Interviewer: What is the target here, and what does the design start from? I have these two sequences.

Target, BlaR1 from Bacillales: MIKKNEKYELYGKTGTGIVNGKYNNGWFVGYVITNHDKYYFATHLSDGNPSGKNAELISEKILKEMGVLNGQ

Starting nanobody: QVQLQESGGGLVQAGGSLRLSCAASGNIEGLDYMGWYRQAPGKEREFVAAIYKNVMAMYADSVKGRFTISRDNAKNTVYLQMNSLKPEDTAVYYCASDKKNYWGQGTQVTVSS

Computed backbone of the complex, before any changes:
Amino acid sequence: MIKKNEKYELYGKTGTGIVNGKYNNGWFVGYVITNHDKYYFATHLSDGNPSGKNAELISEKILKEMGVLNGQ
Amino acid sequence: QVQLQESGGGLVQAGGSLRLSCAASGNIEGLDYMGWYRQAPGKEREFVAAIYKNVMAMYADSVKGRFTISRDNAKNTVYLQMNSLKPEDTAVYYCASDKKNYWGQGTQVTVSS
Repeated sequence: MIKKNEKYELYGKTGTGIVNGKYNNGWFVGYVITNHDKYYFATHLSDGNPSGKNAELISEKILKEMGVLNGQ
Repeated sequence: QVQLQESGGGLVQAGGSLRLSCAASGNIEGLDYMGWYRQAPGKEREFVAAIYKNVMAMYADSVKGRFTISRDNAKNTVYLQMNSLKPEDTAVYYCASDKKNYWGQGTQVTVSS
């Protein structure tokens, strides 16, 4: 469990691919449970600052922007 | 102004596959979100799948593992690959974009037993 509050529970796993000592890709795969629904998602970053932590942060930002998390 | 056009619907036997397309045109600059919703007779419209900037795909629990969403940015087209179709997947499928501000007219999918 990554995050839980009165509106949702967020679960997932991250990963970071490192090539030649540098981040090459990042991913976050998980699901979110709301009062009404369960949504599965997968996020993959391959440029910019591509870490698993950034994939998780971007996933949370996108879920909020779409209204899934109801907290924004 | 954005126009969305769905295609690829039809009649298929249970267990079969269909691929839906949604082509976007018009002022499509900055379209980050594109997704699929469906509405069966007598039911409210429900979320199926969405893709955001080719970095995140999201699915309803009912279609996870059977449906795959993808995007071709060169064609401004989003696809929904629907496998292992069931009669309960029968619905009008709508393409939507930009936080549901734009909708297509829908394409019928009918899955017979």

Designer: The target is BlaR1, a bacterial membrane protein that senses beta-lactam antibiotics and switches on resistance genes; the stretch shown may be just one domain of it. All that follows about structure and binding is inferred by computation, not observed in an experiment. Residues are numbered straight along each chain, not by an antibody scheme.

Interviewer: Where on the target does the nanobody sit?

Designer: On two neighbouring features. One is a target strand, K38 to L45. The other is a helix that offers I58, S59, I62, L63, E65 and M66. The binder's CDR2 runs alongside the strand: the backbones of V55, A57, Y59 and D61 hydrogen-bond with those of H44, A42, Y40 and K38. Between these, M56 reaches F41, T43, S59, I62 and L63, while M58 covers Y39, F41, M66 and V68. Y52 in CDR2 touches I62, Y33 in CDR1 touches M66, and K99 in CDR3 lies against E65. In the framework, F47 and K64 touch Y39 and Y40, and D61's side chain meets K38 and Y40.

Interviewer: Step 1 makes two swaps in CDR2, M56Q and Y59Q. What happens?

Designer: Computed binding goes down by a large margin, so the starting design remains the current lead. M56 had filled a mostly greasy pocket, and Y59 had paired with Y40 through its backbone. With both glutamines the model finds no dependable placement, so the new contacts are unknown. A likely reason is that a polar amide suits the pocket around I62 and L63 poorly, though the two swaps can't be separated.

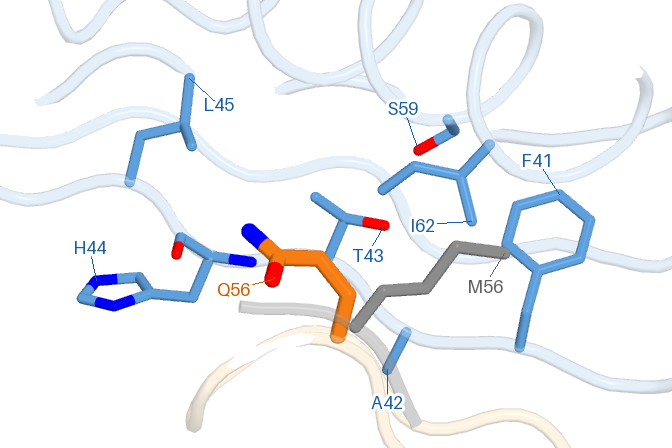
M56Q laid onto the earlier design's pose, with the old side chain gray, the new one orange and target residues, including F41, S59 and I62, in blue. Dashes in these pictures mark polar contacts in a single prediction; only those that persist from model to model count as bonds in the text.

Interviewer: Step 2 returns to M56 and adds its neighbour M58: M56F with M58E.

Designer: Predicted affinity decreases sharply, and the current lead stays. Both methionines had been buried against the target, M56 between strand and helix and M58 over Y39, F41, M66 and V68. The modelled complex no longer settles, so no new contacts can be read. The glutamate probably hurts by setting a negative charge among hydrophobic side chains, but the phenylalanine may share the blame.

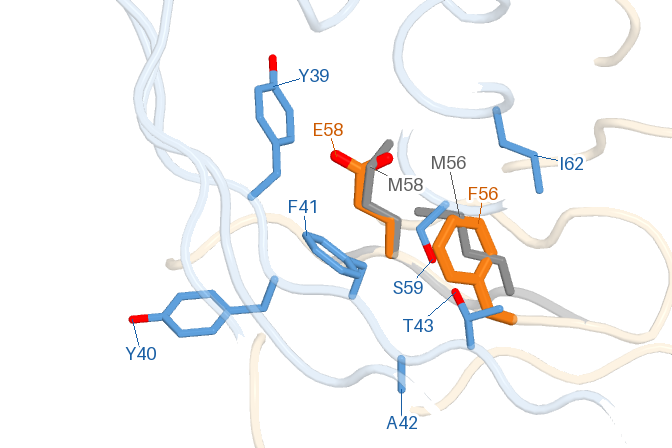
M56F and M58E laid onto the earlier design's pose, near Y39, F41, S59 and I62 of the target.

Interviewer: Step 3 swaps V55N and Y59V, both in CDR2.

Designer: Computed binding goes down, a plain loss rather than a collapse, and the lead is unchanged. Both backbone hydrogen bonds survive, 55 to H44 and 59 to Y40, and N55 still touches L45. So the listed contacts don't account for the drop. One possibility is that asparagine's polar side chain is a poorer partner for L45 than valine was.

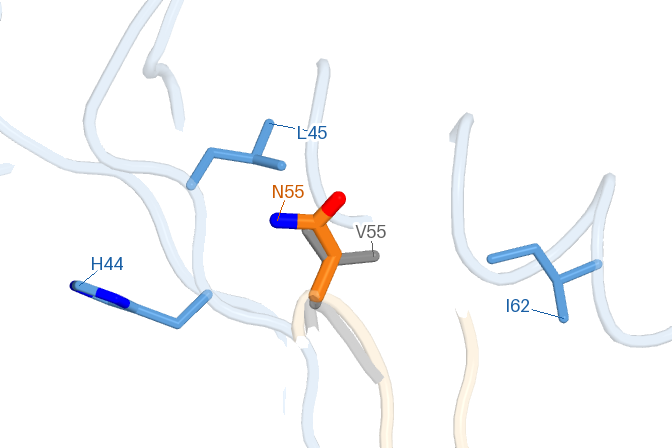
V55N beside H44, L45 and I62 of the target.

Interviewer: Step 4 puts larger side chains at adjacent positions, V55Q and M56Y.

Designer: Predicted affinity decreases by a wide margin; the current lead holds. V55 had touched L45 and M56 had filled the space between strand and helix. The prediction gives no trustworthy arrangement for the pair. Tyrosine is bulkier and more rigid than methionine, so it may not fit where M56 did, but the glutamine changed too.

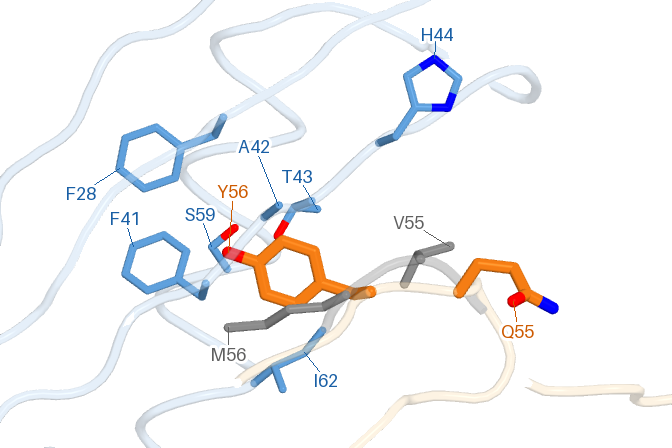
M56Y and V55Q laid onto the earlier design's pose, around F41, H44, S59 and I62 of the target.

Interviewer: Step 5 combines V55K in CDR2 with K99Y in CDR3.

Designer: Computed binding goes down, and the lead stays as it is. K55 keeps the backbone bond with H44 but loses V55's contact with L45. Y99 appears to gain: it hydrogen-bonds to E65 and touches M66 as well. Those gains don't rescue the pair, perhaps because a charged lysine replaces a hydrophobic contact at L45.

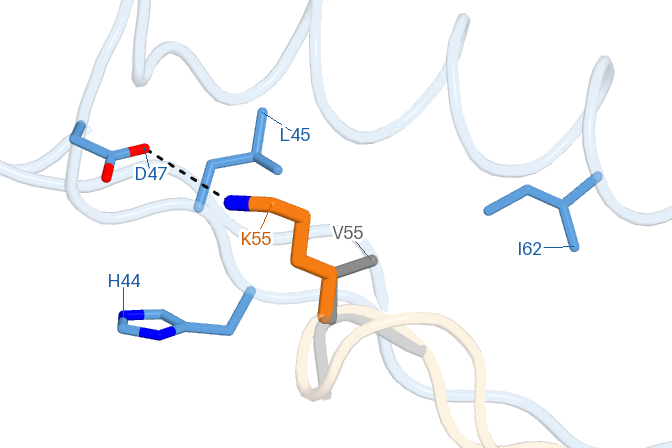
V55K near H44, L45, D47 and I62 of the target.

Interviewer: Step 6 is Y52G with A57V, again in CDR2.

Designer: Predicted affinity decreases, so nothing is carried forward. Y52 had touched I62, and G52 has no steady contact with the target. V57 keeps the backbone bond with A42 and adds a side-chain contact there. M58 also gains L63, but V55 loses its backbone bond with H44. Glycine has no side chain to cover I62, which probably contributes to the loss.

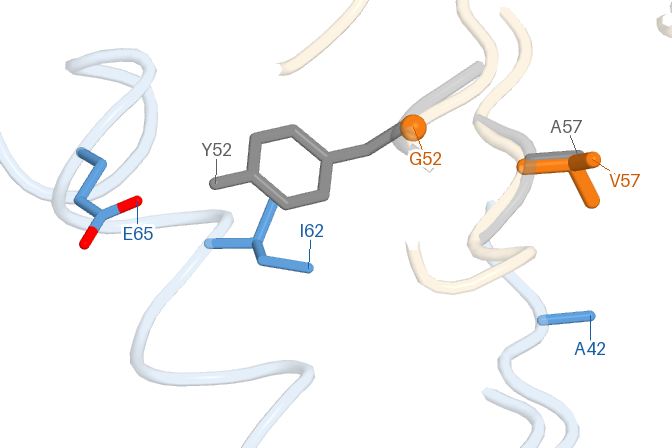
A57V and Y52G near A42, I62 and E65 of the target.

Interviewer: Step 7 trims two side chains, V55A and M56V.

Designer: Computed binding goes down heavily, and the current lead remains. A55 keeps its backbone bond with H44 but no longer reaches L45. V56 holds on to T43 and I62 while losing F41, S59 and L63. Here the contacts do suggest a reason: the smaller side chains leave hydrophobic surface uncovered.

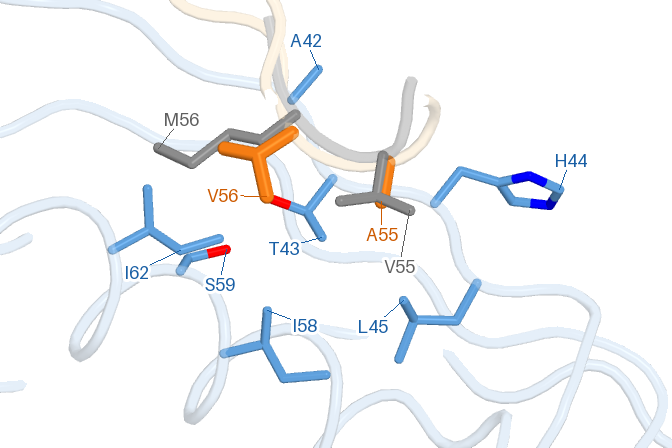
M56V and V55A near T43, L45, S59 and I62 of the target.

Interviewer: Step 8 goes the other way at 55, with V55F, and adds Y52Q.

Designer: Predicted affinity decreases all the same, and the lead is kept. F55 retains H44 and L45 and adds I58 and I62; Q52 still touches I62. The one listed loss is M56's contact with T43, so the contact list doesn't explain the result well. Glutamine may simply be a weaker match for I62 than an aromatic ring.

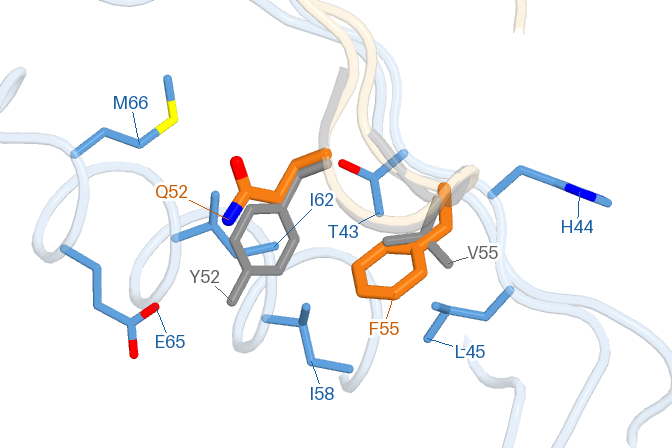
V55F and Y52Q near L45, I58, I62 and M66 of the target.

Interviewer: Step 9 swaps M56H and Y59P.

Designer: Computed binding goes down by a large amount, with no change of lead. M56's broad hydrophobic contact and Y59's backbone bond to Y40 are both at stake, and the model offers no reliable pose to show what replaces them. Proline has no backbone N–H to give to a hydrogen bond, a plausible problem in a stretch that pairs with a strand. Histidine's part can't be told apart.

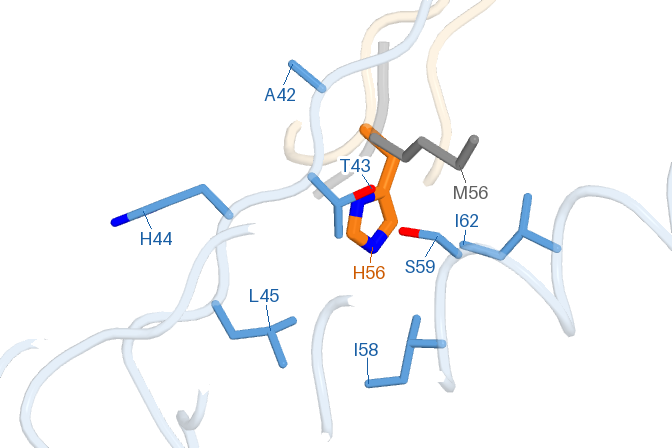
M56H laid onto the earlier design's pose, near T43, H44, S59 and I62 of the target.

Interviewer: Step 10 pairs Y52G with K99P, so CDR2 and CDR3 both change.

Designer: Predicted affinity decreases greatly, and the current lead stands. Y52 had touched I62, and K99 had lain against E65, its opposite in charge. The predicted complex loses its definition, so the new contacts are uncertain. The swaps remove an aromatic ring and a positive charge, and either loss could matter.

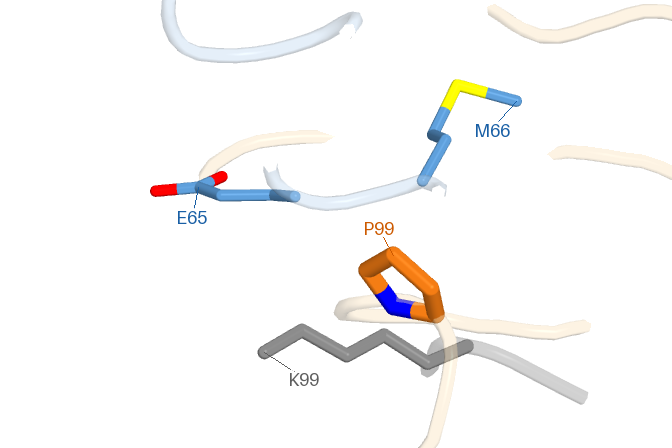
K99P near E65 and M66 of the target.

Interviewer: Step 11 has Y33F in CDR1 and Y59D in CDR2.

Designer: Computed binding holds about level, so the pair isn't adopted. F33 keeps M66 and also touches I62. D59 keeps the backbone bond with Y40. That fits the contacts: phenylalanine preserves the ring at 33, and the bond at 59 doesn't depend on the side chain.

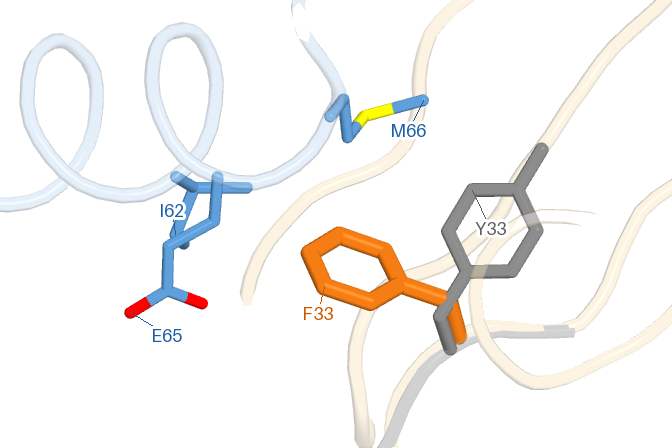
Y33F near I62, E65 and M66 of the target.

Interviewer: Step 12 also changes 33, this time with Y33I, alongside Y52N.

Designer: Predicted affinity decreases markedly, and the lead is unchanged. The two tyrosines had touched M66 and I62 on the target's helix. With both replaced, no convincing pose emerges. Both swaps take away an aromatic ring, which may leave the helix poorly covered, but their effects can't be divided.

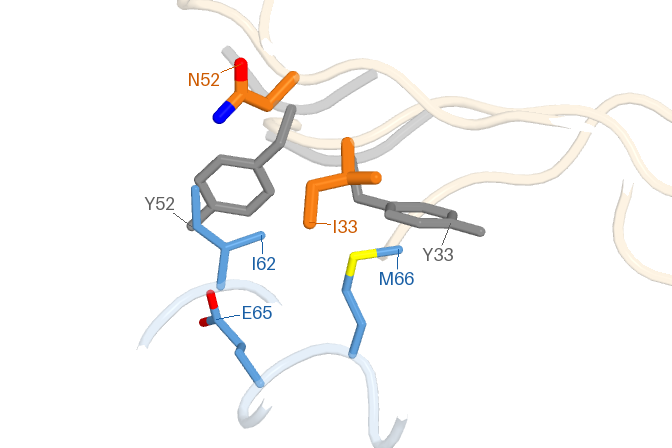
Y33I and Y52N laid onto the earlier design's pose, near I62, E65 and M66 of the target.

Interviewer: Step 13 replaces both CDR2 methionines with leucine, M56L and M58L.

Designer: Computed binding goes up, and this design becomes the current lead. Oddly, it lists fewer contacts. L56 keeps F41, S59, I62 and L63 but drops T43; L58 keeps only Y39, losing F41, M66 and V68. So contacts don't explain the gain. Leucine stays hydrophobic and is less flexible than methionine, which may help.

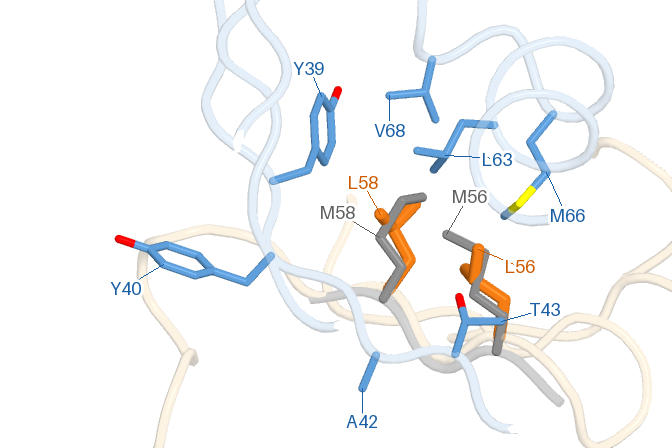
M56L and M58L near Y39, T43, L63 and M66 of the target.

Interviewer: Step 14 builds on those leucines with A50I and Y52W, at the start of CDR2.

Designer: Predicted affinity increases again, and both swaps join the current lead. A50 had only grazed M66, while I50 rests firmly against it. W52 keeps I62 and adds I58, and Y33 now reaches I62 too. In exchange, L56 gives up F41 and L63. The likely benefit is more hydrophobic surface against the helix, with credit shared between the swaps.

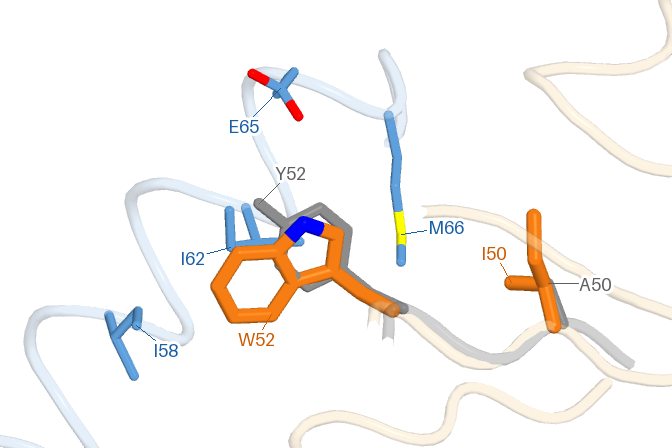
Y52W and A50I near I58, I62, E65 and M66 of the target.

Interviewer: Step 15 tests Y33I and Y59P on this new lead.

Designer: Computed binding goes down steeply, and the lead is kept. In this lead, Y33 touches I62, E65 and M66 and hydrogen-bonds to E65, while Y59 pairs with Y40 through its backbone and also touches it. The model can't place the variant with any certainty. Isoleucine can't make a side-chain hydrogen bond to E65, and proline may again disturb the pairing.

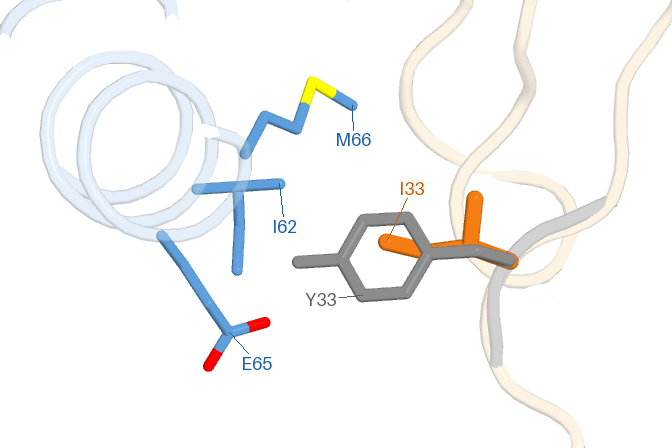
Y33I laid onto the earlier design's pose, near I62, E65 and M66 of the target.

Interviewer: Step 16 enlarges two CDR2 side chains, V55L and Y59W.

Designer: Predicted affinity decreases, so neither swap is kept. L55 holds the same contacts as V55, with H44 and L45. W59 keeps Y40 and adds F41 and A42, and K99 touches E65 again. Nothing in those contacts explains the loss; extra bulk may carry a cost they don't show.

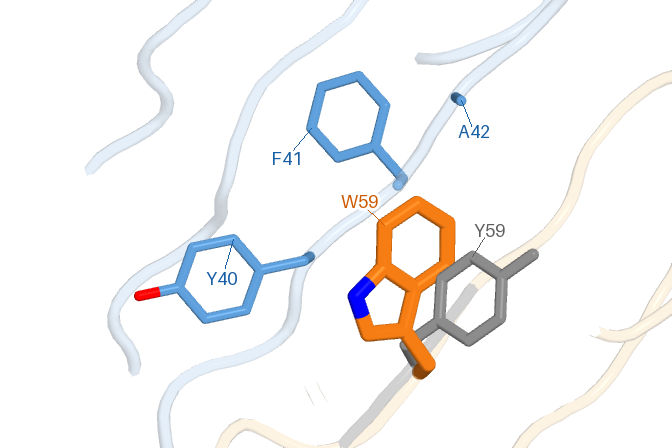
Y59W near Y40, F41 and A42 of the target.

Interviewer: Which design stands at the end?

Designer: The one from step 14, carrying A50I, Y52W, M56L and M58L. Its computed binding is far better than the starting design's, and its predicted interface is confident.

Final design: QVQLQESGGGLVQAGGSLRLSCAASGNIEGLDYMGWYRQAPGKEREFVAIIWKNVLALYADSVKGRFTISRDNAKNTVYLQMNSLKPEDTAVYYCASDKKNYWGQGTQVTVSS

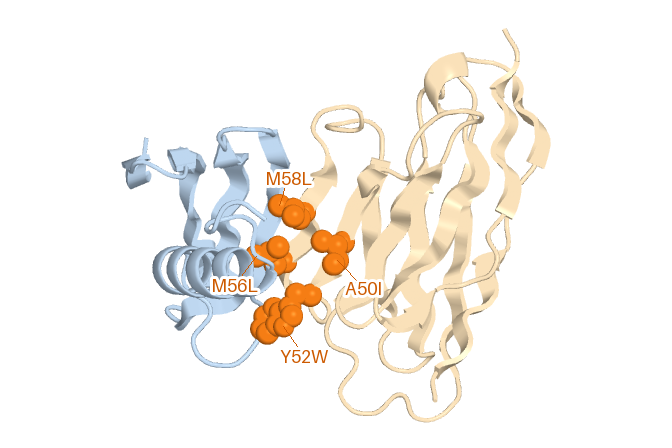
The whole final complex, target pale blue and binder pale orange, with the four side chains that differ from the start as orange spheres.

Interviewer: So what does this target want from a binder?

Designer: The predictions favor a CDR2 that pairs with the target's strand and turns hydrophobic side chains towards its helix. Since every step changed two positions, each lesson is a tendency, not a proof.

At 56, they favor leucine, with methionine next; designs with glutamine, histidine, valine, phenylalanine or tyrosine there all fall far behind. At 58, leucine did well and glutamate came with a large loss. At 52, a broad aromatic suits I58 and I62, with tryptophan in the best design; glycine, asparagine and glutamine all appear in losing pairs. Isoleucine at 50 adds cover over M66.

At 33, keep an aromatic ring: phenylalanine came out level, while isoleucine was in two large losses. At 55, valine remains the safest choice, as smaller, larger and polar replacements all came in weaker designs. At 59, the backbone bond to Y40 seems to matter more than the side chain, since aspartate was tolerated in a level pair; avoid proline. At 99, lysine suits E65's charge, but its contact isn't steady in the final design, so its value is less certain. F47, D61 and K64 also touch the strand, but no step tested them.